Interviewer: The target is an ATP-dependent RNA helicase SUV3 DEXQ-box helicase domain-containing protein from Bilateria: MNSESGVYCGPLKLLASEVFYKTNAAGTKCDLVTGEERRFADPEGKPANHVACTVEMTNLTTVYEVAIIDEIQMMRDPQRGWAWTRALLGLQAKEIHLCGEKSTVRLVEDLMVTTGDQVEIREYKRLTKLNYQDRALGNKHLLLLINL

The starting nanobody is: QVQLVESGGGLVQAGGSLRLSCAASGRTSSIILMGWFRQAPGKEREFVAAILWPVGLTYYADSVKGRFTISRDNAKNTVYLQMNSLKPEDTAVYYCAAETEITGPFDSPDGYDYWGQGTQVTVSS

Folding the sequences together gives this model.
Amino acid sequence: MNSESGVYCGPLKLLASEVFYKTNAAGTKCDLVTGEERRFADPEGKPANHVACTVEMTNLTTVYEVAIIDEIQMMRDPQRGWAWTRALLGLQAKEIHLCGEKSTVRLVEDLMVTTGDQVEIREYKRLTKLNYQDRALGNKHLLLLINL
Amino acid sequence: QVQLVESGGGLVQAGGSLRLSCAASGRTSSIILMGWFRQAPGKEREFVAAILWPVGLTYYADSVKGRFTISRDNAKNTVYLQMNSLKPEDTAVYYCAAETEITGPFDSPDGYDYWGQGTQVTVSS
């Protein structure tokens, strides 16, 4: 789906950087935001409509067309899991795509029932339909879609 | 408004066990996160454990892993802290905390808007 705005939220600076470079190389301006670094696609620093970030740096005040949260099973991580929970519960987007292990599906479903959000579960093989997800999905992966 | 009331504190010998309870009342349906912190005299408030209320995911400070267990009873709107193998350094006032919106790390007191009055735990040698 074409979107006029989007955000990729990943577990690692390296992964966010790869999305940043690939998105710009494909002709879509995308900014990079990590804990220590901000890079703008526009040389004069005008904010782009697309952002790749580490999950801790997710902007919860902007409304996006599409959001991707990579490695959703990281919600369980003792040190960083809060950031995935924050992003999942706080992101404002028309669609939120969650990538991660199948073991997380029930966890997400249970959490979203409590918040009242609807969850749609789709399994995607390695297709280019969701460019941000290609790095995370591997050969078999379960992708959750959340309608807001 | 959310109100939190701790109970179960007391005096126990080293190696013993205690179970703390924290009953939540008021607008409890909005609670996302509940946790336990402790504060010994002259020290800063220290994270002990937290539970992501709707799903039961748990998080622990390294100093208590393997000895303490946080759990919940959704029907009673109550969170528990089972403390085993207690040591004198566990002596502190234990506070229950709750949050309705995740804004930062679970081990930071700043991430919790609601606090109980605390219950004293004293571990003697």

Designer: All structures here are modeled, so every effect on binding is a prediction rather than a measurement.

Interviewer: Numbering sequentially along each chain, what does P54L+Y59K do in the binder's CDR2?

Designer: Predicted binding is greatly reduced. In the starting design, Pro54 rests against target Leu111 and Thr114, and Tyr59 hydrogen-bonds to the backbone of target Met75. The variant has no reliable placement on the target. Leucine may loosen a loop that proline holds in shape, and lysine may be a poor substitute for the aromatic ring, but their effects cannot be separated.

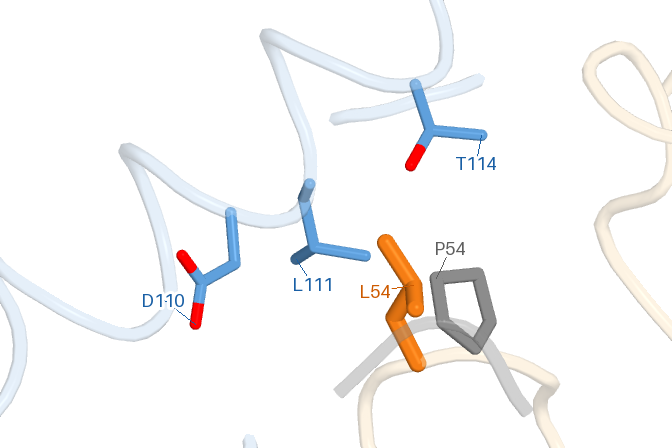
P54L is shown near target Asp110, Leu111 and Thr114, with the old side chain gray, the new one orange and target residues blue. Throughout, dashed lines are the polar contacts of just the one model drawn; the text goes by what most predictions agree on, which may be fewer bonds.

Interviewer: What about L33V+Y59F?

Designer: This variant is expected to be a stronger binder and becomes the incumbent. Removing the hydroxyl at binder position 59 gives up the hydrogen bond to target Met75, and the ring lies against target Pro78, a suitable nonpolar partner. Position 33, in CDR1, makes no lasting contact with either side chain. Elsewhere, binder Ile102 gains target Thr85, while binder Leu57 loses target Leu107. Either mutation could be responsible for the improvement.

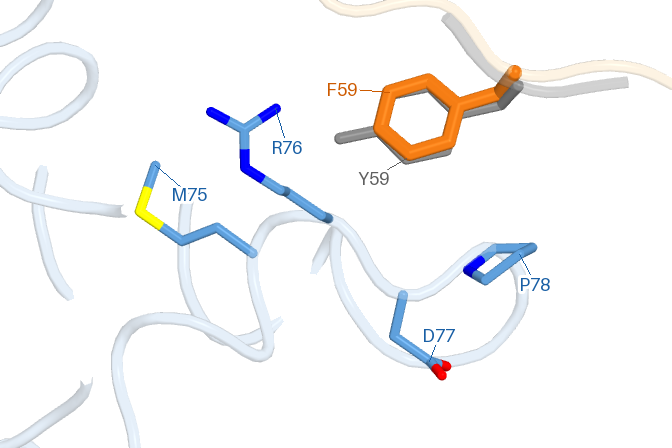
Y59F is shown with target Met75, Arg76, Asp77 and Pro78.

Interviewer: How does L52V+F59Y compare with that incumbent?

Designer: Predicted binding is reduced. Binder Leu52 sits against target Thr85, whereas the shorter valine only grazes Thr85 and Leu89. Tyr59 recovers its backbone hydrogen bond, but neighboring CDR2 contacts rearrange: Pro54 trades target Leu111 for Leu89, Leu57 trades target Arg76 for Met75, and Val55 loses target Asp110. Lost reach at position 52 is a plausible cause, though it is not isolated.

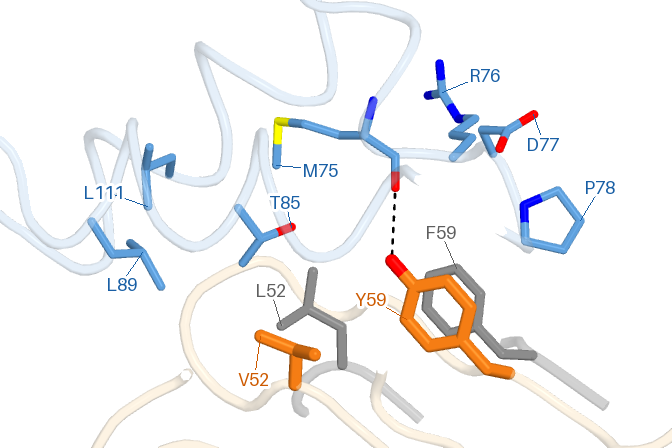
L52V+F59Y is shown with target residues including Met75, Pro78, Thr85 and Leu89.

Interviewer: And V55H+F59Y?

Designer: It is expected to be a much weaker binder. Binder Val55 nestles against Leu107, Asp110 and Leu111 on a target helix, and binder Phe59 against target Pro78. With both replaced, no convincing complex emerges. Histidine is larger and more polar than valine, so it may fit poorly beside the two leucines.

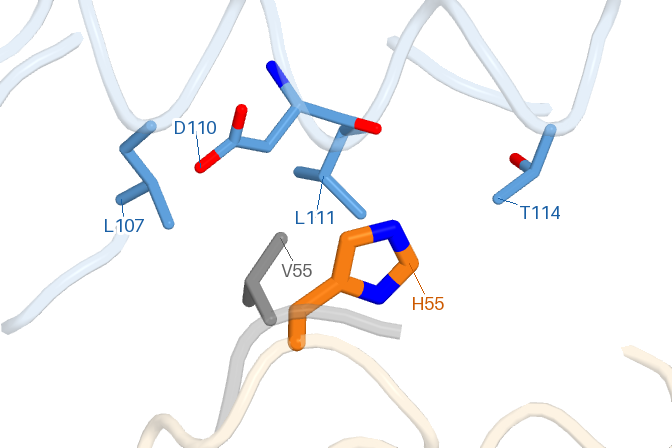
V55H is overlaid on the earlier pose beside target Leu107, Asp110, Leu111 and Thr114.

Interviewer: What happens with L52F+G104W?

Designer: Predicted binding falls sharply. In the incumbent, Leu52 meets target Thr85, and Gly104 in CDR3 just brushes target Trp82. The variant's position is too uncertain to assign new contacts. Both mutations add bulk, so crowding is possible, and replacing glycine also limits the shapes the loop can adopt.

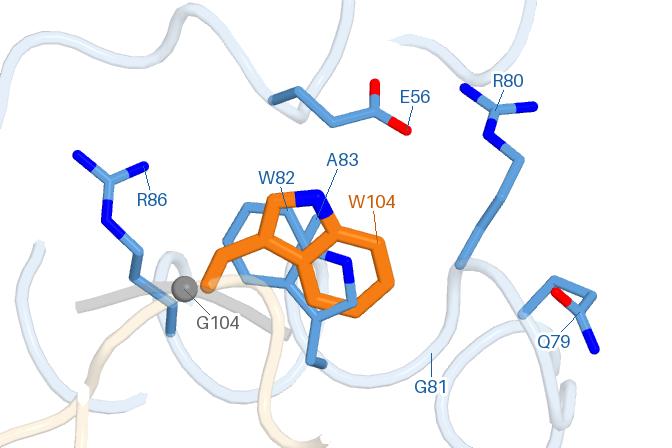
G104W is overlaid on the earlier pose near target residues including Gly81, Trp82 and Arg86.

Interviewer: What comes of F59Y+F106Y?

Designer: Predicted binding is improved, and this becomes the incumbent, keeping Val33. Binder Tyr59 again hydrogen-bonds to the backbone of target Met75, and binder Leu57 regains target Leu107. In CDR3, Tyr106 lies against target Trp82 as phenylalanine does. Each mutation adds a hydroxyl while preserving the ring, which may allow polar interactions without sacrificing packing. Since F59Y also appears in variants predicted to be weaker, its hydrogen bond does not guarantee a gain.

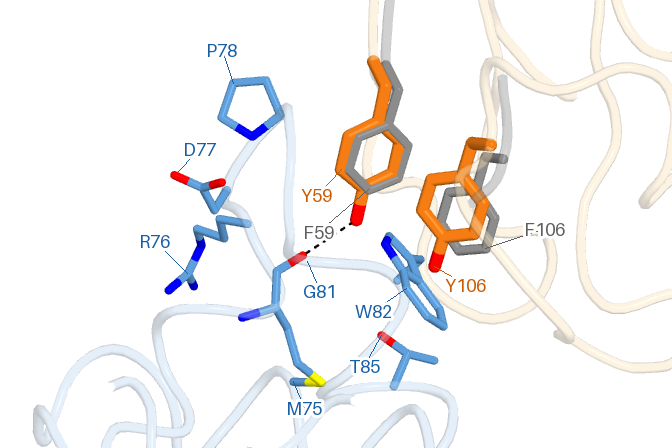
F59Y+F106Y is shown with target residues including Met75, Pro78 and Trp82.

Interviewer: How does T58P+G111S fare?

Designer: The variant is expected to be a stronger binder, and both mutations carry forward into the new incumbent. Neither binder position has a persistent target contact before or after, although Ile32 in CDR1 picks up contact with target Leu89. Proline and serine both allow less backbone freedom than the residues they replace, so they might steady CDR2 and CDR3. The contacts alone do not establish that.

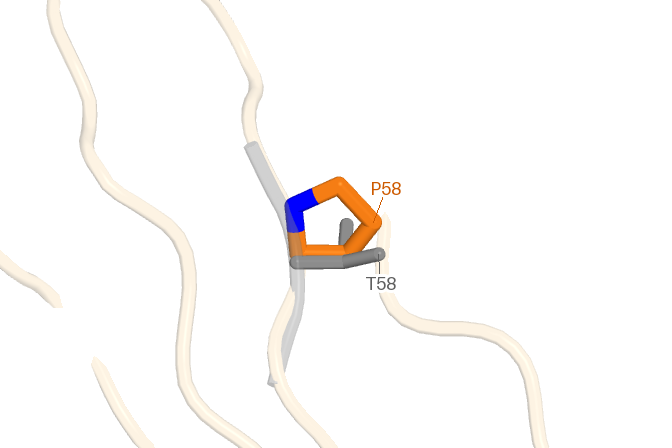
T58P is shown with no target residue close enough to draw.

Interviewer: What about L52F+G104D?

Designer: A much weaker binder is expected. Binder Leu52 normally contacts target Thr85, with binder Gly104 at the edge of target Trp82, but this variant has no dependable bound arrangement. Phenylalanine may again be too bulky at 52, or aspartate may put a charge where there is little room for water around it.

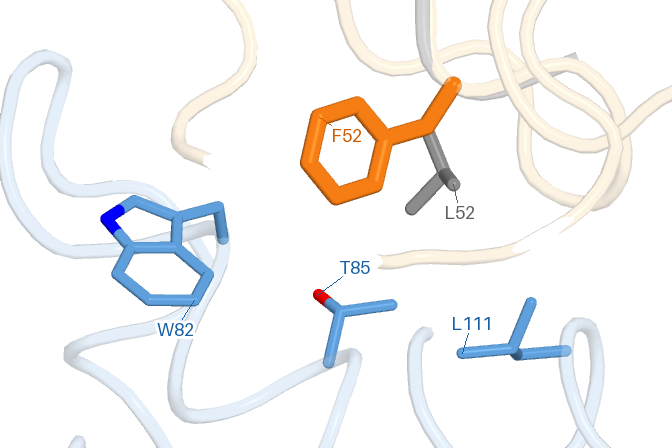
L52F is overlaid on the earlier pose near target Trp82, Thr85 and Leu111.

Interviewer: And W53R+D110N, where Asp110 is the binder's own?

Designer: Predicted binding is essentially unchanged, so the incumbent stays. Neither position engages the target consistently, with the old side chains or the new. That probably explains why such different chemistry is tolerated, even though binder Trp53 lies between two interface residues.

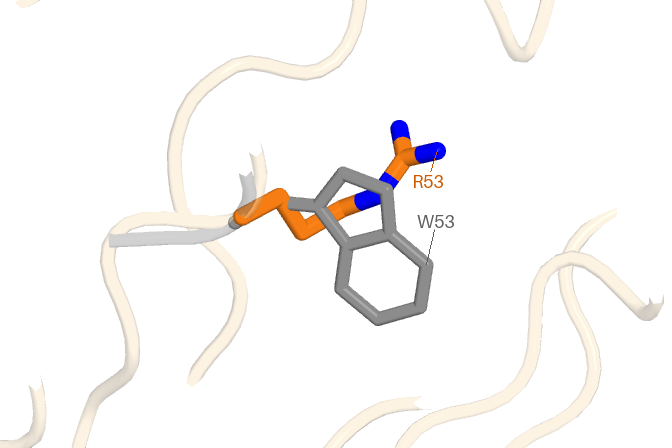
W53R is shown with no target residue within drawing range.

Interviewer: What does L52W+Y106W do?

Designer: It greatly reduces predicted binding. The incumbent sets Leu52 against target Thr85 and Tyr106 against target Trp82, whereas the variant cannot be placed with confidence. Two large indole rings may be more than this helical surface accommodates. Other variants with a ring at 52 also fare poorly, so tryptophan at 106 is not necessarily to blame.

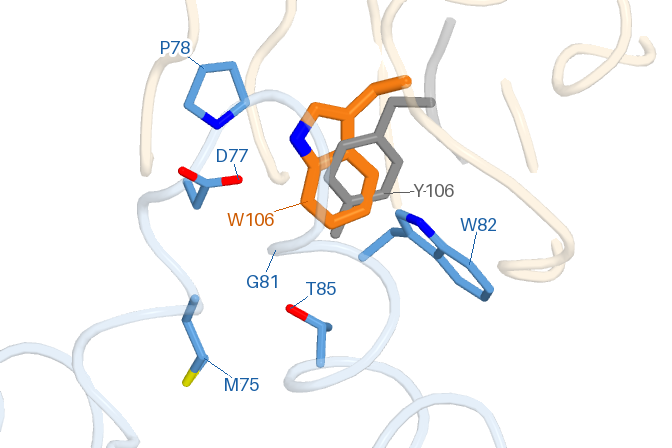
Y106W is shown with target residues including Gly81, Trp82 and Thr85.

Interviewer: How about L57N+G104F?

Designer: This is expected to be a far weaker binder. Binder Leu57 leans on target Arg76, whose side chain has a nonpolar stretch that leucine can cover, and binder Gly104 skims target Trp82. No clear binding mode remains after the mutations. Asparagine may be too short and polar for the first role, while phenylalanine may crowd the second site.

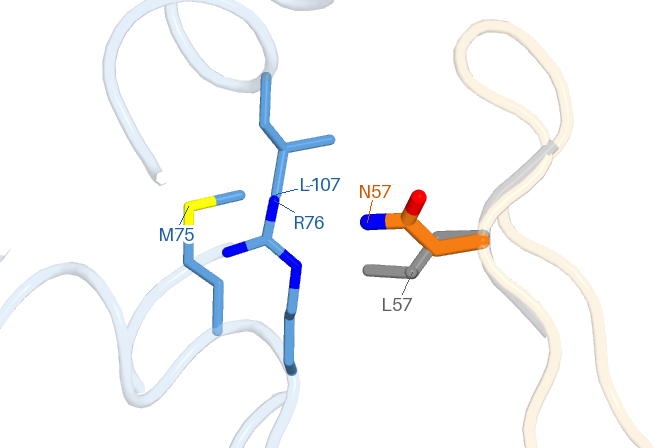
L57N is overlaid on the earlier pose beside target Met75, Arg76 and Leu107.

Interviewer: What is the result for L52H+P105L?

Designer: Predicted binding drops steeply. The mutations alter binder Leu52, next to target Thr85, and binder Pro105, which rests on target Trp82, and the resulting complex is poorly defined. Histidine brings a polar ring in place of an aliphatic chain. Proline often stacks well on tryptophan, and leucine may reproduce neither that fit nor the loop's bend.

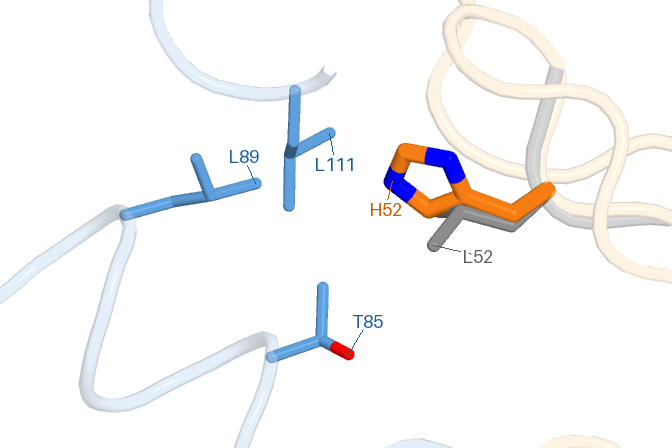
L52H is overlaid on the earlier pose near target Thr85, Leu89 and Leu111.

Interviewer: And P105F+Y106M?

Designer: Predicted binding is much reduced here too. Binder Pro105 and Tyr106 both press against target Trp82, and their replacements yield no trustworthy pose. Phenylalanine and methionine are both hydrophobic, which suggests that this patch needs a particular shape as well as nonpolar surface.

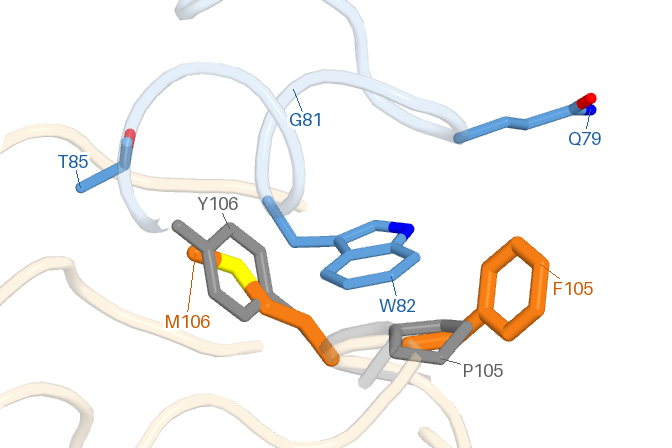
P105F+Y106M is overlaid on the earlier pose with target Gln79, Gly81, Trp82 and Thr85.

Interviewer: What happens with V55T+I102Y?

Designer: The variant is expected to be a much weaker binder. Binder Val55 contacts target Leu107, Asp110 and Leu111, while binder Ile102 fits against target Trp82, Thr85 and Arg86. Where the new residues would sit is unresolved. Threonine keeps valine's shape but may bury a hydroxyl among leucines, and tyrosine may be too long for isoleucine's place.

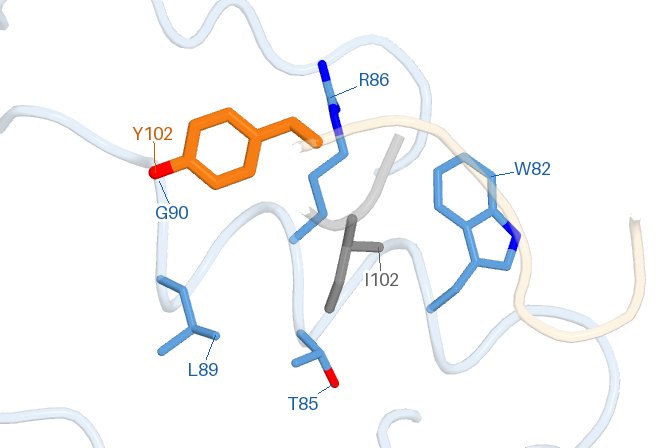
I102Y is overlaid on the earlier pose near target Trp82, Thr85, Arg86, Leu89 and Gly90.

Interviewer: How does T103S+Y106E compare?

Designer: There is a large loss in predicted binding. Binder Thr103 makes only glancing contact with target Trp82, whereas binder Tyr106 packs against it, and the variant finds no well-defined position. Exchanging an aromatic ring for a carboxylate beside tryptophan seems the likelier cause, though losing threonine's methyl group could contribute.

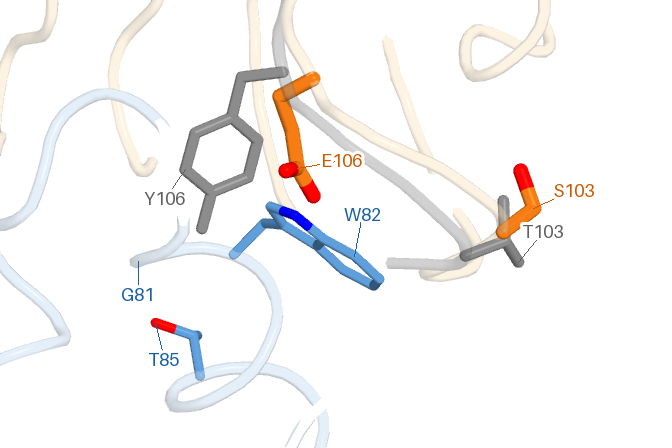
T103S+Y106E is overlaid on the earlier pose beside target Gly81, Trp82 and Thr85.

Interviewer: What about G104R+P105Y?

Designer: It is expected to be a far weaker binder. The incumbent's Gly104 passes close to target Trp82 and its Pro105 lies on that residue, but the variant's contacts cannot be assigned reliably. Glycine followed by proline permits unusual backbone geometry, so two large replacements may distort this part of CDR3.

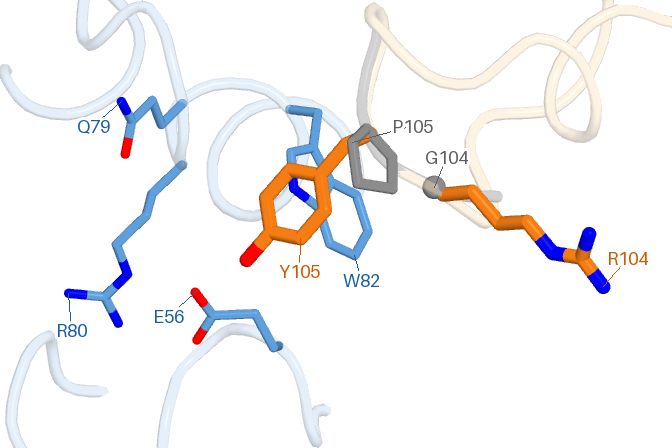
G104R+P105Y is overlaid on the earlier pose with target Glu56, Gln79, Arg80 and Trp82.

Interviewer: What does P54D+I102V do?

Designer: Predicted binding is greatly reduced, and the nanobody adopts a different pose. Binder Pro54 contacts target Leu111 and Thr114, but Asp54 ends up near target Glu37, pairing two negative charges. Binder position 102 leaves target Trp82, Thr85 and Arg86 for Tyr21, Asn24 and Ala25. A charge facing leucine and a shorter side chain at 102 may both disfavor the original site.

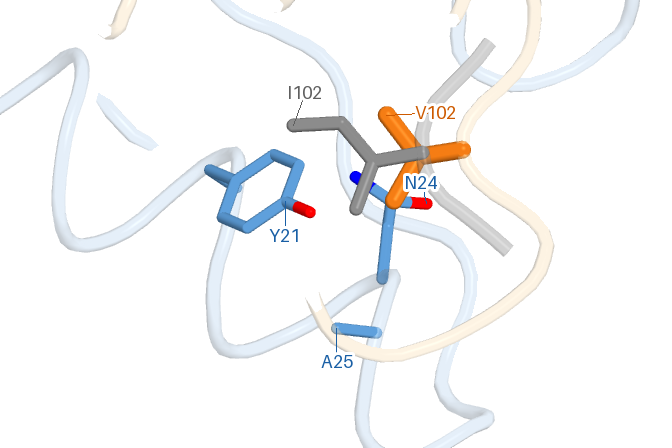
I102V is shown near target Tyr21, Asn24 and Ala25, with the old binder overlaid on the new pose.

Interviewer: And P105Y+Y106I?

Designer: A much weaker binder is expected, with a shifted pose. Binder Ile106 keeps the contact with target Trp82, but Tyr105 gives up proline's contact there to hydrogen-bond to the backbone of target Glu56 and lie against Arg86. Binder Leu52, Leu57 and Tyr59 gain target Leu111, Met75 and Gly81, respectively, while binder Ile32, Tyr59 and Ile102 lose target Leu89, Arg76 and Thr85. The new contacts apparently do not make up for the original fit.

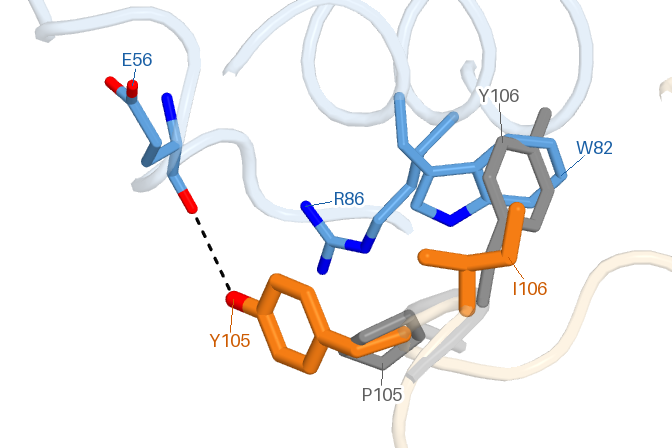
P105Y+Y106I is shown near target Glu56, Trp82 and Arg86, with the old binder overlaid on the new pose.

Interviewer: Which design comes out best overall?

Designer: The one carrying L33V+T58P+F106Y+G111S, with position 59 back at its original tyrosine. It is expected to be a much stronger binder than the start, with moderate confidence in the modeled interface.

Its sequence is: QVQLVESGGGLVQAGGSLRLSCAASGRTSSIIVMGWFRQAPGKEREFVAAILWPVGLPYYADSVKGRFTISRDNAKNTVYLQMNSLKPEDTAVYYCAAETEITGPYDSPDSYDYWGQGTQVTVSS

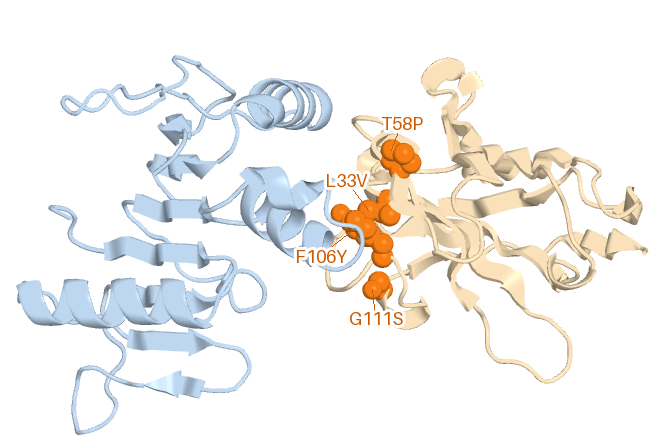
The whole final complex is shown with the target pale blue, the binder pale orange and side chains that differ from the start as orange spheres.

Interviewer: What does this target want from a binder?

Designer: The predictions favor a closely fitted, largely nonpolar surface. In the binder's CDR3, that means isoleucine at 102 against target Trp82, Thr85 and Arg86, glycine at 104, and proline at 105 with tyrosine or phenylalanine at 106 against Trp82. In CDR1, aliphatic Ile32 covers target Leu89.

In CDR2, they favor leucine at 52 against target Thr85, and compact Pro54 and Val55 against the target's helical surface from Leu107 to Thr114. Binder Leu57 covers target Arg76. An aromatic ring at 59 meets the target loop at Pro78, with tyrosine also bonding to the Met75 backbone.

They disfavor variants that resize binder Leu52, replace Gly104 or Pro105, or bring charge or polarity to the aliphatic contacts, although paired mutations leave individual blame uncertain. The predicted gains come with conservative changes to contacting rings and with mutations just outside the interface, which may help hold the loops in shape.